Edits to a minibinder against nicotinamide-nucleotide amidohydrolase PncC

The target was nicotinamide-nucleotide amidohydrolase PncC.

Target sequence: MKQLIQLLIQRKLTIAVAESCTGGNLSALLTSESGSSAYFDRGFITYSNQAKIDMLGVKTETLKEFGAVSEQTAMEMVQGVIKKASTDIGVSITGIAGPKSDDTNKPVGMVCFGFYIDDKYFTAIENFSNQNRMQVVQSSVEFVTQILVAKLKKIGRLI

Starting binder sequence: DDLDDLFAIARAVLRSNGRRQTRISYELRGADEDEVSRYFPPSSPVYALLLRASRDGRPEPTIELESVGDGEADVTARTAEGVVTERVRLR

A model of the two together, with the target as the first chain:
Amino acid sequence: MKQLIQLLIQRKLTIAVAESCTGGNLSALLTSESGSSAYFDRGFITYSNQAKIDMLGVKTETLKEFGAVSEQTAMEMVQGVIKKASTDIGVSITGIAGPKSDDTNKPVGMVCFGFYIDDKYFTAIENFSNQNRMQVVQSSVEFVTQILVAKLKKIGRLI
Amino acid sequence: DDLDDLFAIARAVLRSNGRRQTRISYELRGADEDEVSRYFPPSSPVYALLLRASRDGRPEPTIELESVGDGEADVTARTAEGVVTERVRLR
């Protein structure tokens, strides 16, 4: 987290996030240092399907066909973040933290991520097997941090 | 550059992954022969599929990289021409 914050400050990059299963924990860690207003724009806590639709423009059809925990939903969530916030970086997180899976029959610990960085969208899926709810949340934030640090180090190398 | 980015991310994540399954999905914007050849030999089905797709550029190819442990991953290339999966070693 500290390394990500330093890279955001050094590159003068802004970030906005959409959180479901992490419940604001990513936003809390991003704002844990003084001066966070320089890089952190906003967080959307879209815990319900209706919140994903209303706040981020996630399509009802996408939720019906793929479910809330899917790469397709994560992609539309992060697209909604960038449409609303116009930040350099966007992140979305939607997953099953447990202790029980929802009605999707997807395993506990399945988490889908959307990313926007360097004018490009991409997605990822992690399966945090054999982790409790708090561990799944923590591991999700760590994964976001790892991805963004890797991208920001590569961008710096090219520029 | 998109393949360079994808493999850089995969390497960073897989270094700490152990047996955790990570899948990363990337849309490629016009991968050229030089970039493709850095990761796939000319005999690779992925090489052939990506170079055919780059001719028109539409729709953009997608690459899914899924870790399978021990520094290896399954790479799935998807284009309008077809879908291939190949196991590769990440260095």

All structures and outcomes described here were computed, not measured.

1. The starting binder, as the current lead, received two edits: D to M at position 2 and R to H at position 23. In its first helix, D2 had formed a salt bridge with target K120; in its first strand, R23 had formed one with target E71 and paired backbones with target I125. The design ranked far worse and was dropped. No reliable binding pose emerged. Removing two charge pairs was a plausible cause, though their effects could not be separated.

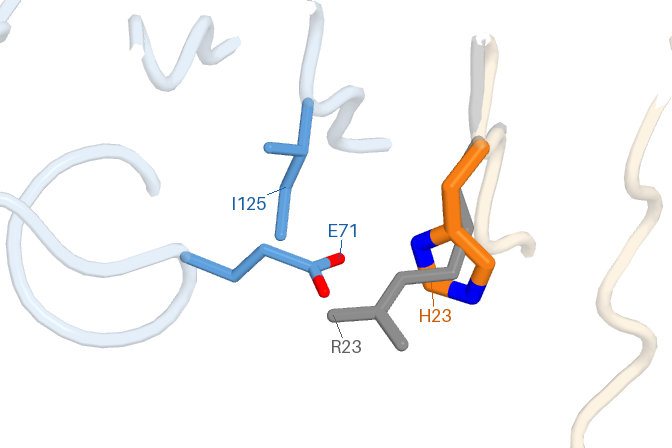
R (gray) to H (orange) at binder position 23, with target E71 and I125 in blue. In every panel, a dashed line is a polar contact in that particular model; the discussion ignores those that don't recur across predictions.

2. This design combined Q to T at position 21, T to Y at position 22 and S to I at position 25. Loop residue Q21 had paired backbones with target N127. In the first strand, T22 had hydrogen-bonded to target E126 and touched F143, while S25 had bonded to target E71 and the T123 backbone. The combination was predicted to impair binding and was discarded. Its placement was uncertain; bulkier side chains may have disrupted bonds made by the two small hydroxyl residues.

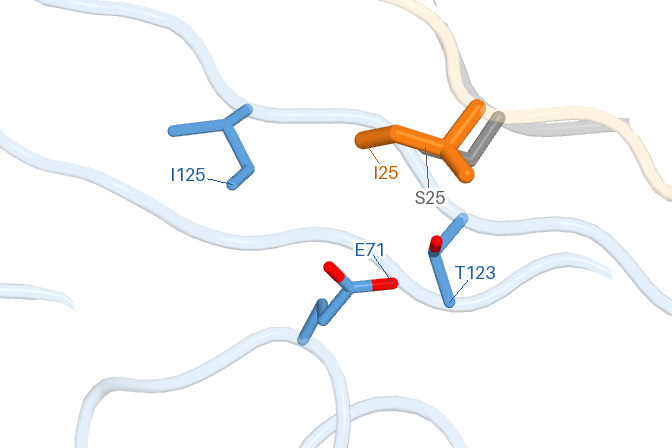
S to I at position 25, with target E71, T123 and I125.

3. Q to R at position 21 altered only the loop residue bonded to the backbone of target N127. The edit was predicted to be neutral and was not kept. Arginine retained a backbone hydrogen bond to N127, which probably depended little on the side chain.

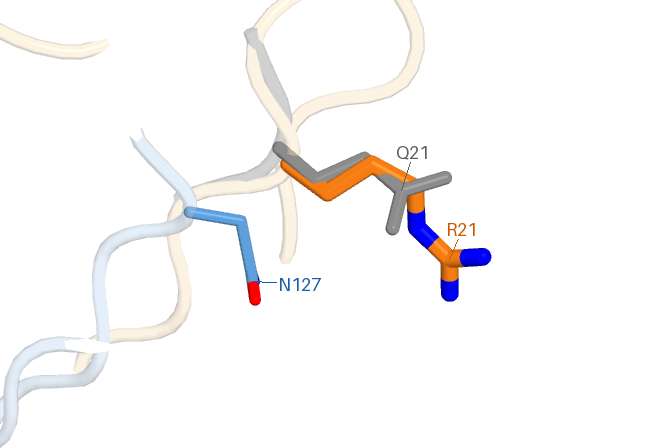
Q to R at position 21, with target N127.

4. S to Q at position 16 lengthened a first-helix residue that had only grazed target Q146. The design ranked about level with the current lead, which stood. Glutamine also scarcely reached Q146, and a new contact between binder A8 and target K154 apparently added little.

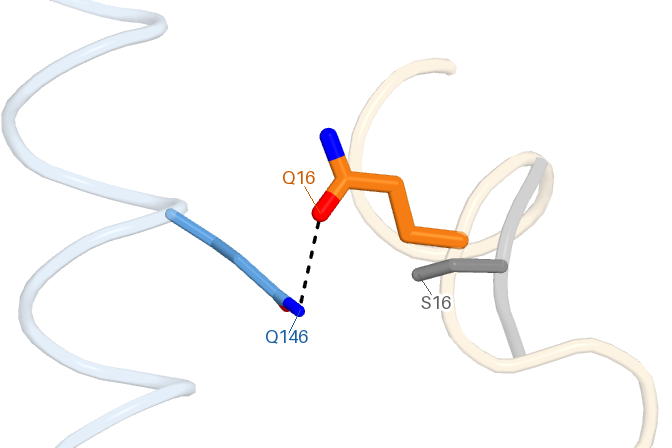
S to Q at position 16, with target Q146.

5. D to E at position 5 accompanied E to W at position 27. Helical D5 had formed salt bridges with target K151 and K154, close to the like-charged D118, and strand residue E27 had made a backbone hydrogen bond to target K120. The pair was predicted to be severely damaging and was rejected. With no dependable pose, contacts could not explain this, although tryptophan was the more drastic chemical change.

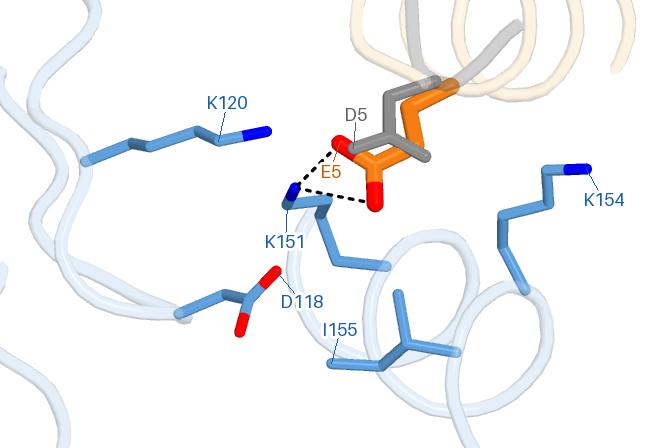
D to E at position 5, with target D118, K120, K151 and K154.

6. E to W at position 27 was next combined with G to A at position 30. Whereas E27 had bonded to target K120, loop residue G30 had no lasting target contact. This design was predicted to bind worse, leaving the current lead in place. Again no pose could be trusted. The shared tryptophan was the likeliest cause here and in design 5, but it was never tested alone.

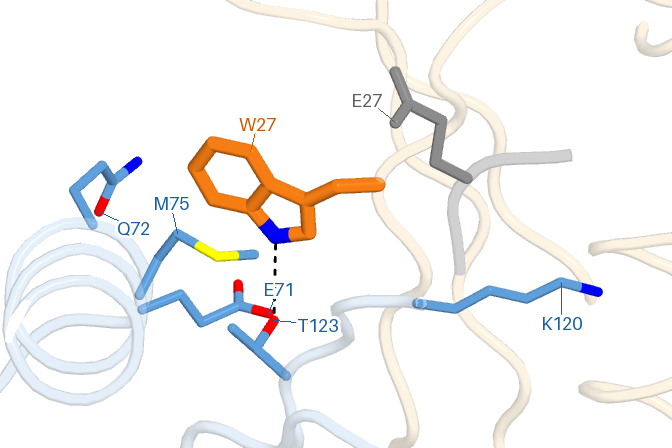
E to W at position 27, with target E71, K120 and T123.

7. The edits were R to F at position 20 and S to T at position 25. Loop residue R20 had formed a salt bridge with target E126 and leaned on F128; S25 had bonded to target E71 and T123. They were predicted to be tolerated, without gain, and were not retained. F20 kept the F128 contact without the salt bridge, and T25 kept both hydrogen bonds, presumably because threonine still offered a compact hydroxyl side chain.

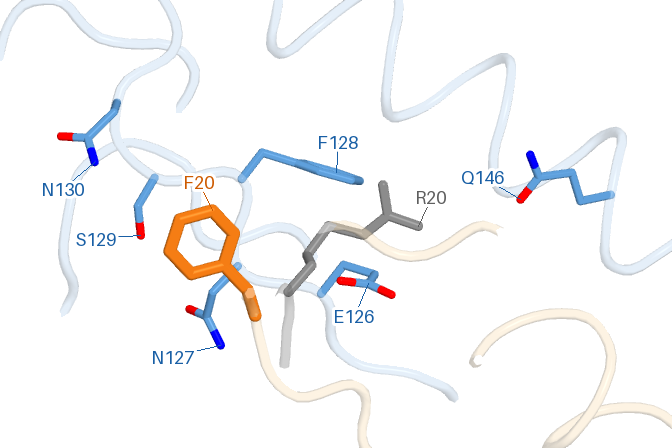
R to F at position 20, with target E126, F128 and Q146.

8. Q to E at position 21 was paired with E to P at position 27. The old residues had made backbone hydrogen bonds to target N127 and K120, respectively. The design ranked better and became the current lead. Both bonds survived, E21 now rested against N127, and P27 nestled against target K120, Y121 and F122. Binder R29 also gained a bond to the backbone of target D118. Proline may have supplied nonpolar surface while stiffening the strand's end, but neither edit was isolated.

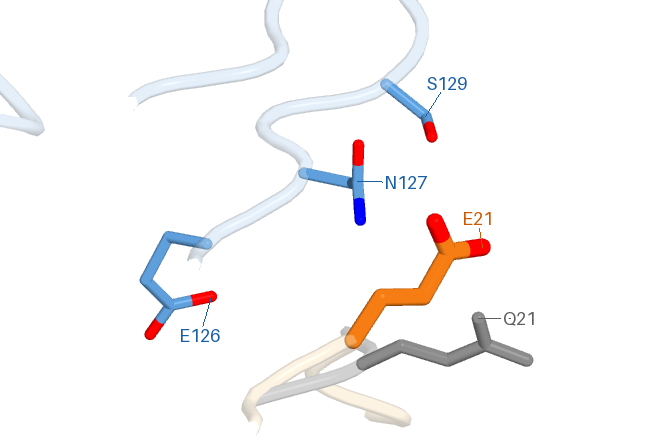
Q to E at position 21, with target E126, N127 and S129.

9. V to A at position 84 trimmed a fourth-strand residue with no persistent target contact. The predicted effect was neutral, and valine stayed. Alanine made no regular contact either, consistent with a position outside the interface.

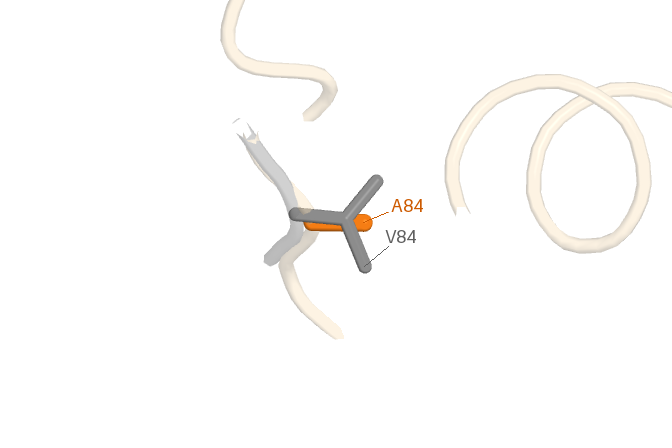
V to A at position 84, with no target residue near enough to draw.

10. D to K at position 2 and R to G at position 20 replaced the salt-bridge partners of target K120 and E126, respectively. Together they were predicted to be deleterious and were set aside. K2 lay against K120, G20 made a backbone bond to target N127, and binder V13 reached target Q146. However, binder P27 and R29 lost their hydrogen bonds to target K120 and D118. Repulsion between the lysines or a looser loop could have been responsible.

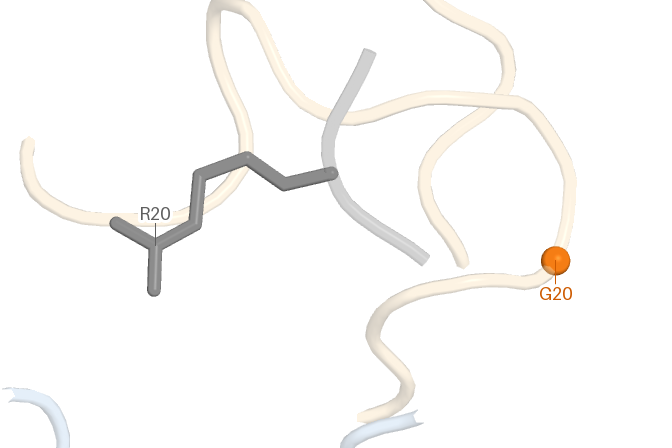
R to G at position 20, with the old binder laid onto the new pose and no target residue near enough to draw.

11. This design made three edits: I to A at position 9, V to L at position 13 and L to S at position 28. In the first helix, I9 had brushed target F122, I147, A150 and K151, and V13 had sat against target F143 and I147. Loop residue L28 had skimmed target K120. The design ranked far worse and was abandoned. It gave no convincing pose; reshaping the helix's nonpolar face may have spoiled its fit to the target helix.

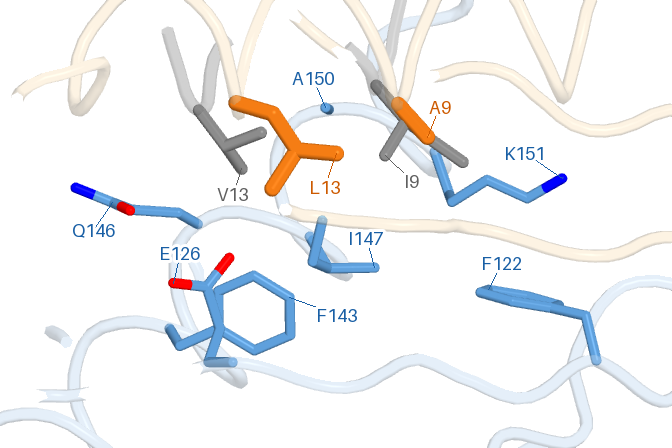
V to L at position 13 and I to A at position 9, with target F122, F143, I147 and K151.

12. D to E at position 5 was combined with L to I at position 14 and S to A at position 37. D5 had formed a salt bridge with target K151, while helical L14 and S37 had no sustained target contact. The edits were predicted to be beneficial, and all three entered the current lead. E5 bridged target K120 as well as K151, although binder P27 lost its hydrogen bond to K120; I14 and A37 remained off the interface. Glutamate's longer reach may have helped, but effects within the binder could not be excluded.

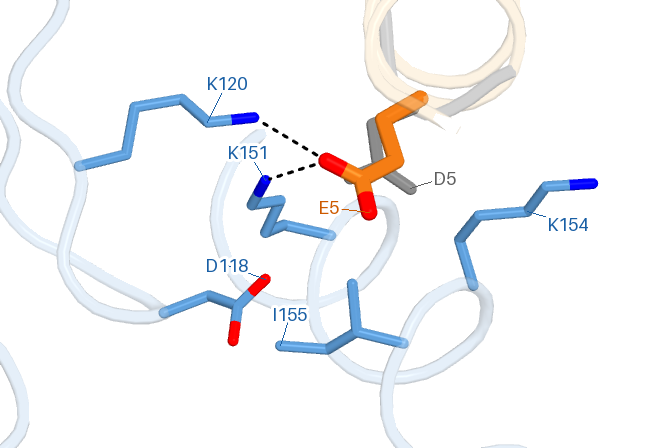
D to E at position 5, with target D118, K120, K151 and K154.

13. E to F at position 5 came with R to E at position 29. E5 had bridged target K120 and K151, and loop residue R29 had bonded to the backbones of target D118 and D119 while lying beside K120. Binding was predicted to be greatly impaired, so neither edit was kept. F5 touched target F122, K151 and K154, and E29 formed a salt bridge with K120. These contacts apparently could not replace the original polar bonds, or the packing lost between binder I9 and V13 and target F122 and I147.

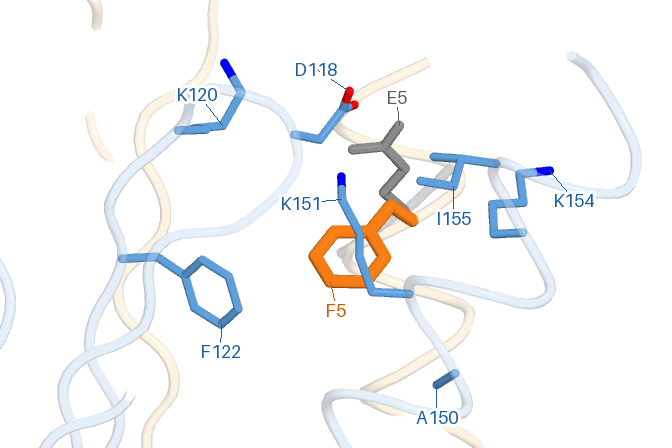
E to F at position 5, with target K120, F122, K151 and K154.

14. The edits were R to P at position 19, E to N at position 21 and Y to R at position 26. Loop residue R19 had lacked a stable target contact, and E21 had engaged target N127. Strand residue Y26 had lain against target K120 and F122 and hydrogen-bonded to K151. The design was predicted to bind much worse and was dropped. No clear pose was found. Arginine between two target lysines was a plausible liability, as was proline's constraint on the loop.

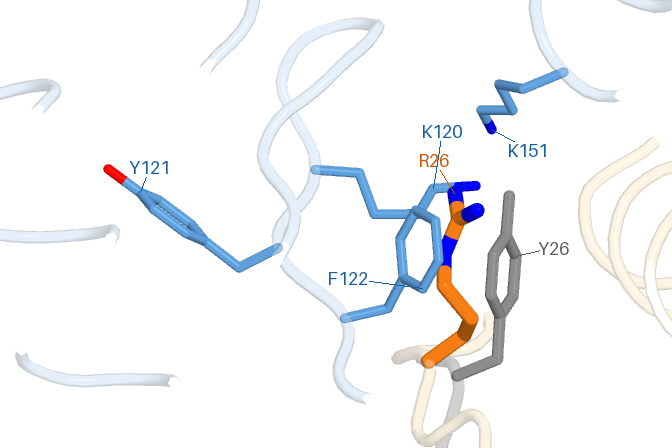
Y to R at position 26, laid onto the earlier design's pose, with target K120, Y121, F122 and K151.

15. T to K at position 22 replaced a residue that had hydrogen-bonded to target E126 and packed against E126 and F143. This single edit was predicted to be strongly deleterious, and threonine was retained. Lysine formed a salt bridge with E126 but lost the hydrogen bond and the F143 contact, and binder R20 parted from E126. Charge pairing seemed a poor substitute for threonine's closely spaced hydroxyl and methyl groups.

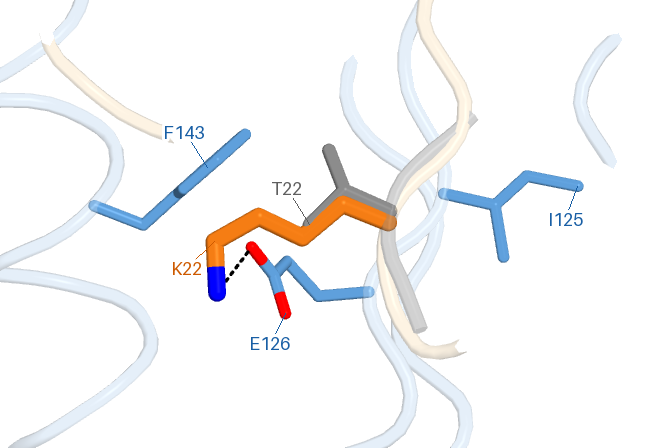
T to K at position 22, with target I125, E126 and F143.

16. This design carried V to L at position 13, E to Q at position 21 and L to V at position 90. V13 had touched target F143, Q146 and I147, E21 had paired with target N127, and loop residue L90 had no regular target contact. It ranked worse and went no further. L13 lost Q146, and Q21 lost the backbone bond. Elsewhere, binder E5 traded target K120 for packing against K154, binder I9 left target F122, and binder P27 regained its K120 bond. The larger leucine may have shifted the helix, though its role was not isolated.

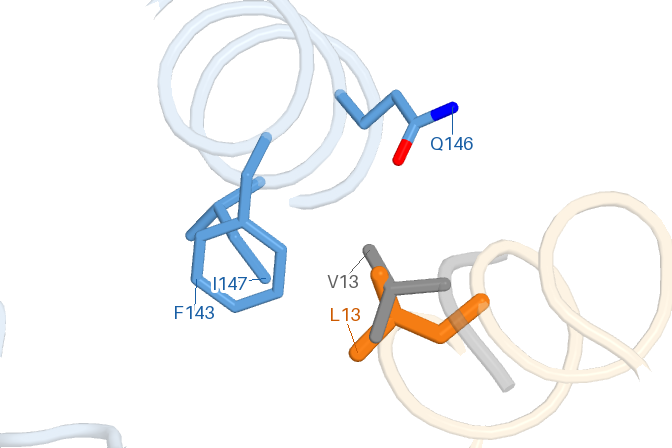
V to L at position 13, with target F143, Q146 and I147.

17. V to M at position 13 changed only the residue facing target F143, Q146 and I147. It was predicted to impair binding, and valine remained. Methionine kept F143 and I147, but binder I9 and E21 no longer packed against target F122 and N127. As with leucine, a longer side chain seemed to fit this patch less well.

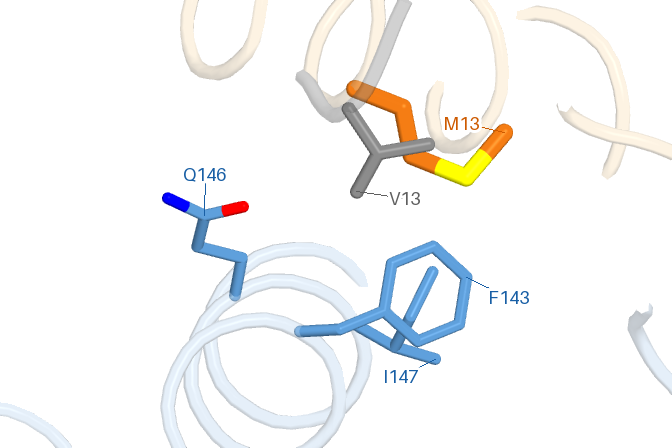
V to M at position 13, with target F143, Q146 and I147.

18. S to E at position 16 placed a charge at a helical site that had no consistent target contact. The edit was predicted to be advantageous and joined the current lead. E16 made no steady contact itself, but binder N17 gained a hydrogen bond and packing with target Q146, and binder R19 settled against target E126 as R20 left it. The benefit was probably indirect, perhaps through rearrangement of the adjoining loop.

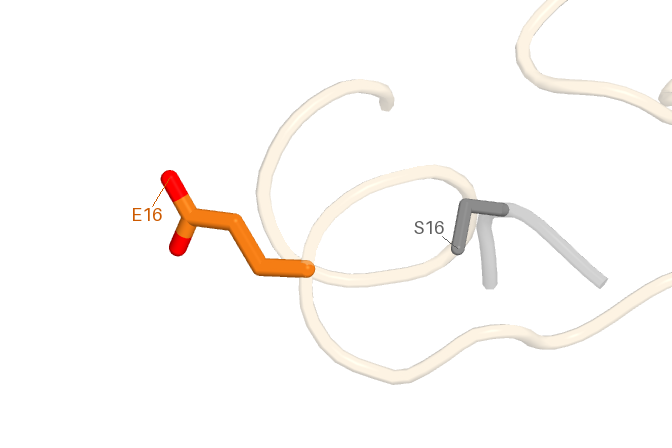
S to E at position 16, with the old binder laid onto the new pose and no target residue near enough to draw.

Design 18 was the best overall, ranking far better than the start with a confidently predicted interface. It carried E5, I14, E16, E21, P27 and A37.

Final binder sequence: DDLDELFAIARAVIRENGRRETRISYPLRGADEDEVARYFPPSSPVYALLLRASRDGRPEPTIELESVGDGEADVTARTAEGVVTERVRLR

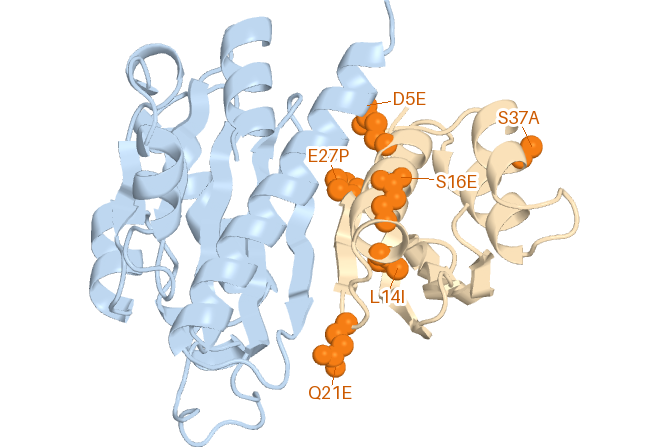
The final complex, with the target pale blue, the binder pale orange and side chains that differ from the start as orange spheres.

The predictions favored a binder whose backbone at positions 21, 23 and 25 paired with target N127, I125 and T123. Along this stretch they favored threonine at 22 against target E126 and F143, with R23 and a small hydroxyl residue at 25 facing target E71. Aromatic Y26 and compact P27 covered target K120 to F122, and R29 reached target D118. On the first helix, they favored acidic residues at 2 and 5 opposite target K120 and K151, nonpolar I9, a short valine at 13 against target F143 and I147, and glutamate at 16.

The clearest choices to avoid, from single edits, were lysine at 22 and methionine at 13. Combined edits argued less directly against leucine at 13, arginine at 26, tryptophan at 27 and giving up the charges at 2, 5, 23 and 29.